# Reading a Minibinder's Interface with DinB

The surface we examined was a patchwork of helices, strands and loops on the bacterial damage-inducible protein DinB. It offered aromatic and aliphatic side chains, several histidines and a glycine-rich loop. Against it lay a helical minibinder of 64 residues.

Target sequence: MSMAAVLLPEFDQEMASTRRVLERVPDGNPDWKPHPKSFSLAHLAQLLARMPGWIGQTLTSTELELGTGGGYSNQPTTSLLETFDENVRRAREAIAASTDAEYDVPWSLKVHGHVAFTLPRRAVVRQHMGHLSHHRGQMTVYLRLLDVPVPSVYGPTADESWQG

Starting binder: MTIEEVREEAIKKVRQYAPGDMSMFVELEGYLKKMMKLAKENGNNEEEFERAVKRIVEVIRERQ

Backbone model:
Amino acid sequence: MSMAAVLLPEFDQEMASTRRVLERVPDGNPDWKPHPKSFSLAHLAQLLARMPGWIGQTLTSTELELGTGGGYSNQPTTSLLETFDENVRRAREAIAASTDAEYDVPWSLKVHGHVAFTLPRRAVVRQHMGHLSHHRGQMTVYLRLLDVPVPSVYGPTADESWQG
Amino acid sequence: MTIEEVREEAIKKVRQYAPGDMSMFVELEGYLKKMMKLAKENGNNEEEFERAVKRIVEVIRERQ
Repeated sequence: MSMAAVLLPEFDQEMASTRRVLERVPDGNPDWKPHPKSFSLAHLAQLLARMPGWIGQTLTSTELELGTGGGYSNQPTTSLLETFDENVRRAREAIAASTDAEYDVPWSLKVHGHVAFTLPRRAVVRQHMGHLSHHRGQMTVYLRLLDVPVPSVYGPTADESWQG
Repeated sequence: MTIEEVREEAIKKVRQYAPGDMSMFVELEGYLKKMMKLAKENGNNEEEFERAVKRIVEVIRERQ
């Protein structure tokens, strides 16, 4: 079974679940944090919207230059969903078009022109998938603390039966 | 805060993460932005900024 054939069903399920969580993010509390050391709500929501784009970037380039100009900004959830959907569309296209050999291609993260690390694309893509799930889990806790109904991800929540 | 102080905070964060963890690099964007701002406030001191970045990258590489 090819990498694409294994990855696409998981990708679709994970992105659908992530979208349901992102849809619930309220606009009225962008600077709210559960703790002073935590990401703000706006920061975490923007991170969730960006992360599918990292998957697509990993499969369409051999490197990422870490920038100094990109920041997190307060954006309404509707704008974040548009960003998320476009990133998911591009990432899905990249996975569907990929061949197994491409997952062995070295991929590098660069910091201001210096290579920080190099890993095979398969390792980077898998880390992005796990990373997204981790932050999605953080967001479900943020939603609970803000009294927003928490959607089902892998099973029922107090607010939603599993739709499975 | 000085560029050197921000650099040291960034190094502490790098050491708290598993090597190659992208969460660490998301935090690094913030530290890079802060150091760049300080370099501009100190007369556009690109050499000091570049030295700080190189030191952070050295720490990352040592942990691979």

Every structure and every change in binding here came from computation, with nothing measured at the bench.

At the start, the binder's second helix set Met22, Phe25 and Val26 against a largely hydrophobic region that included the target's Trp54, Leu66 and Leu109. Its third helix ran along the target from Val111 to Phe117. We compared each candidate with the parent sequence, meaning the best design up to that point.

## 1. Glu50Asp

We assessed Glu50Asp, and the predicted verdict was inconsequential. On the binder's third helix, glutamate and the shorter aspartate each hydrogen-bonded to the target's His114. Either carboxylate apparently could reach, and the parent sequence stayed.

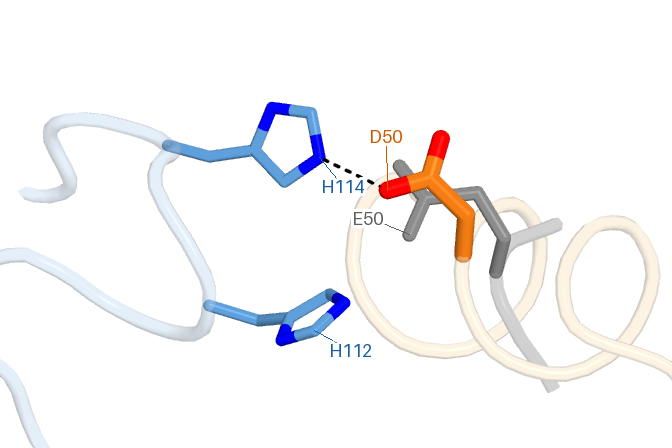
Glu50Asp beside the target's His112 and His114, with the old side chain gray, the new one orange and target residues blue. The close-ups each come from a single predicted structure, whose polar contacts are dashed; the discussion ignores those that don't recur across predictions.

## 2. Lys33His/Lys54Leu/Val57Ser

Lys33His/Lys54Leu/Val57Ser came out as an impaired binder in the prediction, and we set it aside. Binder Lys33 had only grazed the target's Thr68 and Gly71, while Lys54 rested on target His114 and Val57 on Val111 and His114. The candidate could not be placed reliably, so we had no new contacts to read. Serine may have removed useful hydrophobic surface, but the substitutions could not be separated.

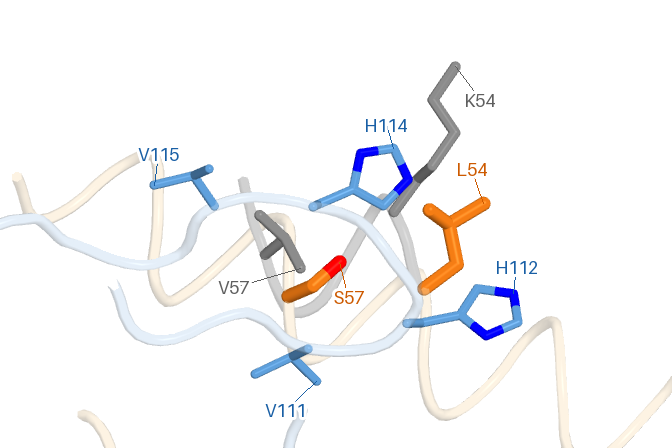
Val57Ser and Lys54Leu near the target's Val111, His112, His114 and Val115.

## 3. Val26Leu

Against the target, Val26Leu was predicted to perform on par with the parent sequence. This second-helix residue kept its contact with the target's Trp54 and exchanged Tyr72 for Leu47, while binder Ser23 stopped packing against target His131. It looked like an even trade between hydrophobic partners, and valine stayed.

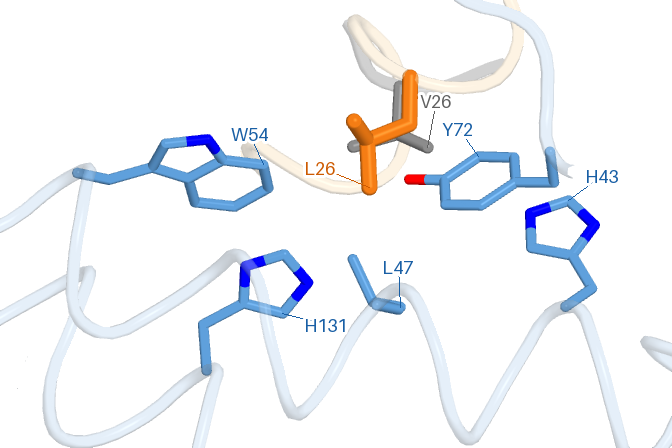
Val26Leu among the target's His43, Leu47, Trp54, Tyr72 and His131.

## 4. Asp21Asn/Glu50Asp

Asp21Asn/Glu50Asp likely left complex formation unaffected, by the computation. In the loop before the binder's second helix, Asp21 had hydrogen-bonded to the target's His131, whereas asparagine merely brushed Gln127. Binder Asp50 again bonded to target His114. Since Glu50Asp alone had been neutral, the bond from position 21 seemed dispensable. We kept neither substitution.

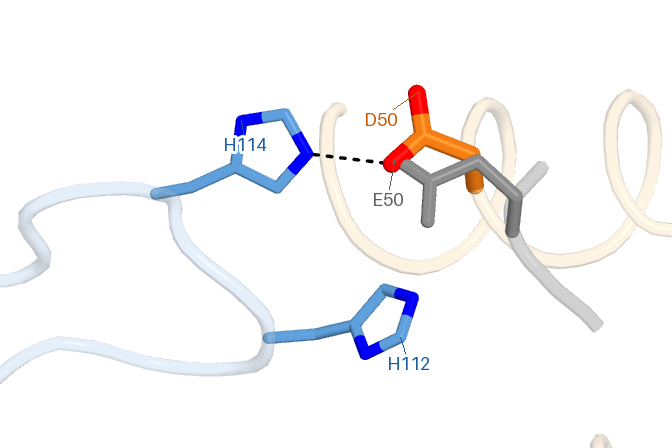
Glu50Asp with the target's His112 and His114.

## 5. Ser23Tyr/Val26Met/Phe49Asn

What happened to predicted binding with Ser23Tyr/Val26Met/Phe49Asn was that it went down. Binder Ser23 had hydrogen-bonded to the target's His131, Val26 had touched Trp54 and Tyr72, and Phe49 had leaned on His112. No trustworthy arrangement emerged for the candidate. Crowding on the second helix or the lost aromatic ring on the third could have been responsible, and the parent sequence stood.

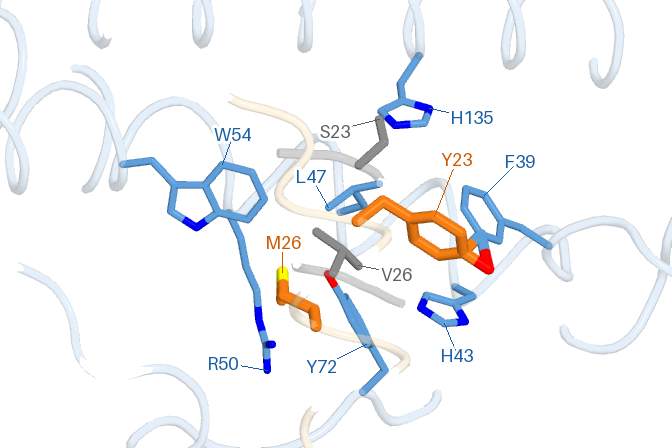
Val26Met and Ser23Tyr near the target's Phe39, His43, Leu47, Arg50, Trp54, Tyr72 and His135.

## 6. Gly20Arg

For Gly20Arg, the computed verdict was beneficial. This binder loop position gave up a backbone hydrogen bond to the target's Gln127 and laid its new side chain across Phe117 and Leu119. Arginine has a long hydrocarbon stem, which plausibly covered hydrophobic surface that glycine had left open.

Other contacts adjusted too. Binder Ser23 traded packing on target His131 for a hydrogen bond to His135, and binder Leu28 met target Val111 as Leu32 withdrew from Val111 and Leu66. This candidate became the parent sequence.

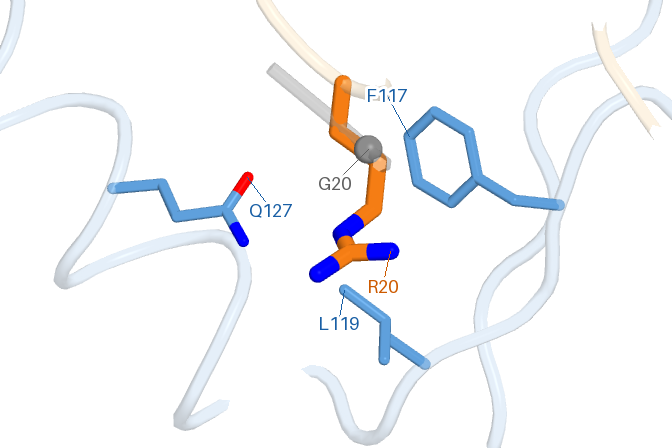
Gly20Arg beside the target's Phe117, Leu119 and Gln127.

## 7. Ser23Ala/Glu27Gln/Glu29Gln

Ser23Ala/Glu27Gln/Glu29Gln, all on the second helix, gave what was modelled as an improved binder. Alanine gave up serine's bond to the target's His135, kept Phe39 and added Leu47. Binder Gln27 settled against target His43, which glutamate had hardly reached. Binder Gln29 lost the salt bridge to target Arg50, stayed against Leu66 and Gly70, and hydrogen-bonded to the backbone of Gly67 and Gly71.

Binder Val26 also reached target Gly71, and binder Lys33 bonded to the backbone of Gly70. Glycines leave their backbone accessible, and a glutamine amide can both donate and accept hydrogen bonds, so a closer fit to this loop was a reasonable interpretation. No single substitution could claim the credit, and we carried all three forward.

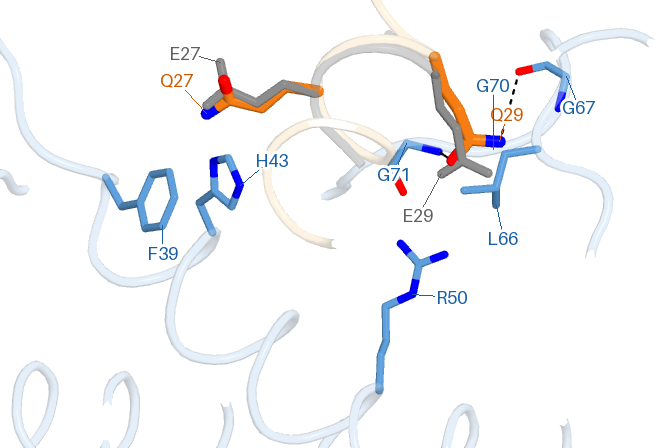
Glu29Gln and Glu27Gln with the target's Phe39, His43, Arg50, Leu66, Gly67, Gly70 and Gly71.

## 8. Gln27Glu/Glu50Asp

Gln27Glu/Glu50Asp was expected to perform better against the target than its parent sequence. Binder residue 27, glutamate once more, moved from the target's His43 to Tyr72. Binder Glu50 had by now been only skimming target His112 and His114, and aspartate restored the hydrogen bond to His114. Binder Ala23 gained a backbone bond to target Tyr72, and binder Arg61 packed against Ala116.

Glu50Asp had been neutral earlier, but on a different background, so we could not divide the gain between the substitutions. Both entered the parent sequence.

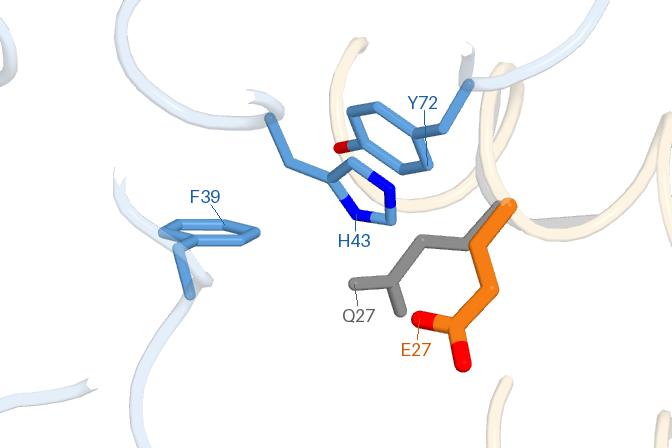
Gln27Glu near the target's Phe39, His43 and Tyr72.

## 9. Ala23Asp/Lys37Glu

Ala23Asp/Lys37Glu was predicted to disfavor complex formation strongly. Binder Asp23 still touched the target's Phe39, but left Leu47 and Tyr72 and hydrogen-bonded to His131 and His135. Position 37 had no persistent partner in either form. Binder Val26, Gln29 and Lys33 lost contacts with target Gly70 or Gly71, although Gln29 found the backbone of Gly69. Suspicion fell on position 23, without proof from this pair, and we kept the parent sequence.

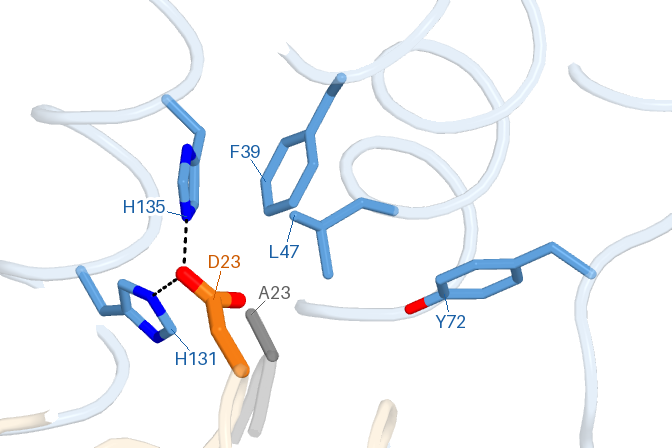
Ala23Asp among the target's Phe39, Leu47, Tyr72, His131 and His135.

## 10. Phe49Tyr/Arg51Lys

With Phe49Tyr/Arg51Lys, predicted binding fell. On the third helix, either aromatic ring rested on the target's His112, and neither residue at 51 engaged the target steadily, so the local contacts did not explain the result. Elsewhere, binder Ala23, Phe25 and Leu32 lost target Tyr72, Val111 and Gly67, respectively, while other contacts formed. We did not keep the pair.

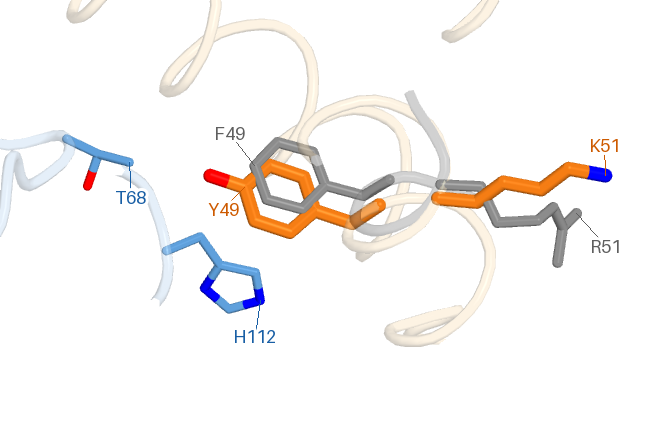
Phe49Tyr and Arg51Lys with the target's Thr68 and His112.

## 11. Ala23Asp

We assessed Ala23Asp alone, and the predicted verdict was severely detrimental. Aspartate again exchanged the target's Leu47 and Tyr72 for hydrogen bonds to His131 and His135, and binder Val26 and Gln29 lost their hold on target Gly71.

So this substitution sufficed for a large loss, despite its new hydrogen bonds. A charge beside the target's Phe39 may have been costly to bury, or the histidines may have drawn the helix out of its preferred position. Alanine stayed.

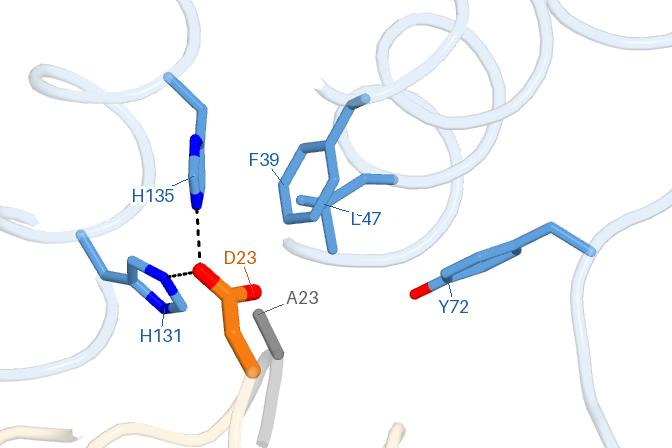
Ala23Asp with the target's Phe39, Leu47, Tyr72, His131 and His135.

## 12. Met22Trp

Met22Trp gave a greatly impaired binder in the model and was dropped. Methionine, early in the second helix, had nestled among the target's Trp54, Leu109 and His128. Tryptophan kept Trp54 and His128 but touched His131 in place of Leu109. Binder Ala23 lost target Leu47 and Tyr72, and binder Phe25 lost Val111. The rigid indole probably could not follow a space that suited a flexible chain, and displaced its neighbors.

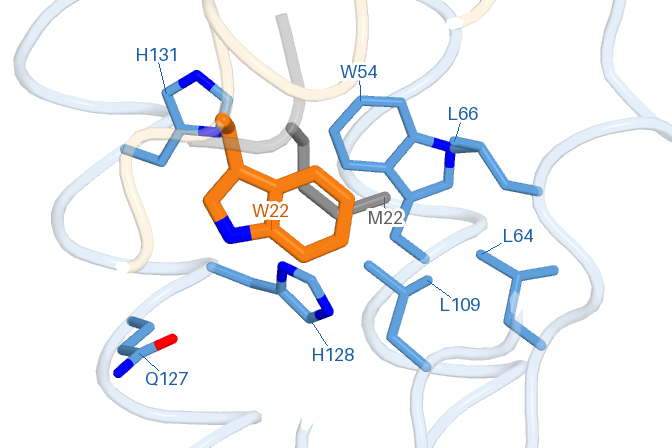
Met22Trp amid the target's Trp54, Leu64, Leu66, Leu109, Gln127, His128 and His131.

## 13. Lys33Met

Against the target, Lys33Met was predicted to perform far worse than the parent sequence. Lysine on the second helix had lain against the target's Thr68 and Gly70 and hydrogen-bonded to the Gly70 backbone. Methionine retained only Thr68, and binder Gln29 swapped its bond to target Gly71 for one to Gly69. Methionine has a similar reach but no amino group to offer a backbone carbonyl, which plausibly explained the loss. Lysine stayed.

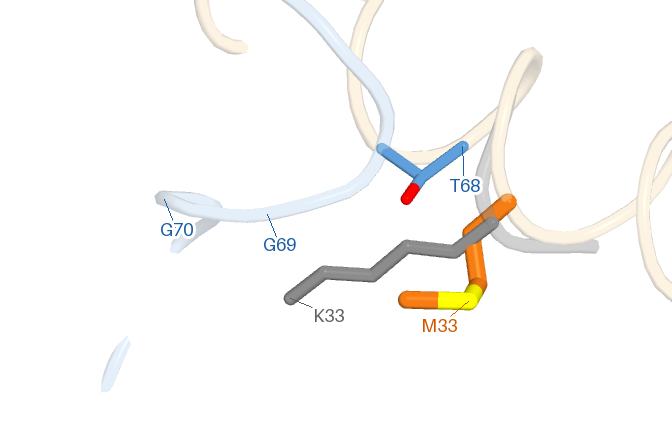
Lys33Met beside the target's Thr68, Gly69 and Gly70.

## 14. Ala23Asp/Phe49Tyr/Arg51Lys

Ala23Asp/Phe49Tyr/Arg51Lys likely disfavored complex formation, and by a wide computed margin. Binder Asp23 turned to the target's His131 and His135, leaving Phe39, Leu47 and Tyr72. Binder Tyr49 remained on target His112, and Lys51 had no steady partner. Added third-helix contacts around His112 did not rescue this combination of previously unfavorable changes, and we discarded it.

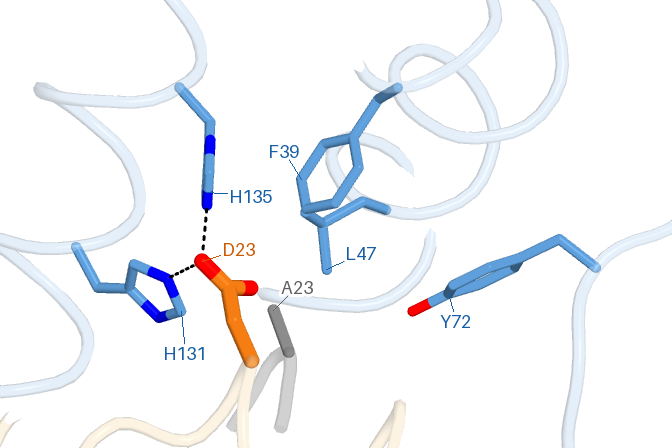
Ala23Asp near the target's Phe39, Leu47, Tyr72, His131 and His135.

## 15. Ala23Asp/Asn42Arg

Predicted binding with Ala23Asp/Asn42Arg dropped sharply. Position 42, in a binder loop, made no lasting target contact before or after. Binder Asp23 again left its hydrophobic partners for the target's His131 and His135, and binder Gln29 lost its bonds to target Gly67 and Gly71. The aspartate could account for this much as it had alone, and the parent sequence held.

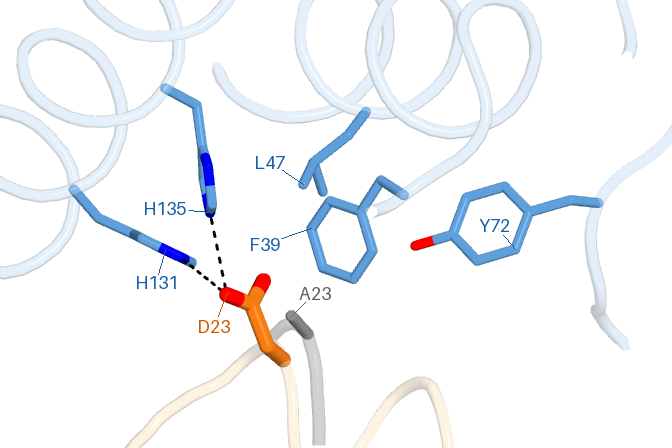
Ala23Asp set against the target's Phe39, Leu47, Tyr72, His131 and His135.

## 16. Asp50Val

For Asp50Val, the modelled verdict was strongly detrimental. Valine could not replace the hydrogen bond to the target's His114 and found no stable contact. The whole binder shifted, with its Ala23, Phe25 and Val26 losing target Tyr72, Ala116 and Gly71, respectively. A carboxylate here may have helped position the binder, though valine's weaker taste for helices could also have contributed. We kept aspartate.

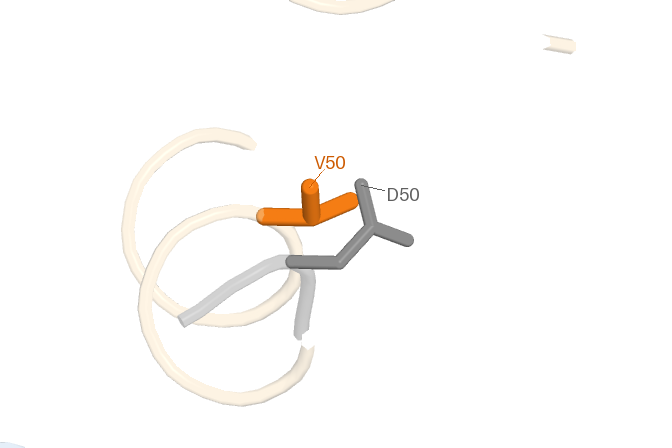
Asp50Val, with the old binder laid onto the new pose and no target residue close enough to be drawn.

## What the predictions favored

The best design was candidate 8, which differed from the start by Gly20Arg/Ser23Ala/Glu29Gln/Glu50Asp. Its predicted binding was far better than the starting binder's, and its interface was modelled with confidence.

Final binder: MTIEEVREEAIKKVRQYAPRDMAMFVELQGYLKKMMKLAKENGNNEEEFDRAVKRIVEVIRERQ

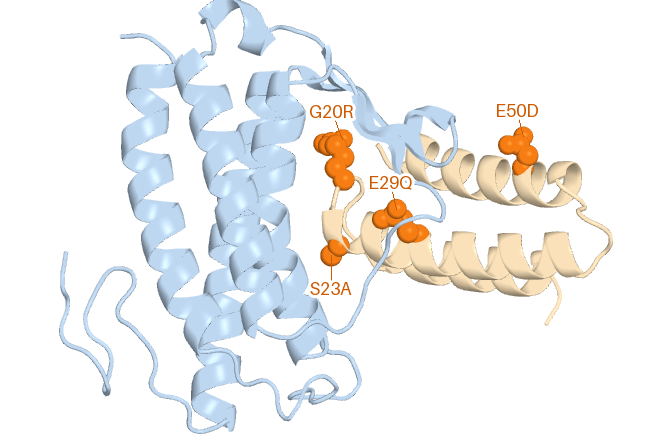
The whole final complex, with the target pale blue, the binder pale orange and the side chains that differ from the start as orange spheres.

The predictions favored a hydrophobic center on the binder's second helix: flexible Met22 against the target's Trp54 and Leu109, small Ala23 beside Phe39 and Leu47, and an aliphatic residue at 26, where valine and leucine had been comparable. Binder Phe25, never varied, spread across target Leu66, Leu109, Val111, Ala116 and Phe117. Just before that helix, binder Arg20 supplied a long side chain over target Phe117 and Leu119.

Around this center, they favored polar groups with specific partners. Binder Gln29 and Lys33 bonded to the backbone of the target's glycine-rich loop, although glutamine was never tested alone. On the third helix, a carboxylate at 50 met target His114, supported by Phe49, Lys54 and Val57 packing along Val111 to His114.

The clearest things to avoid were aspartate at binder position 23, tryptophan at 22, and the nonpolar replacements methionine at 33 and valine at 50. In these models, a new contact seemed worthwhile only when the rest of the interface could stay well seated.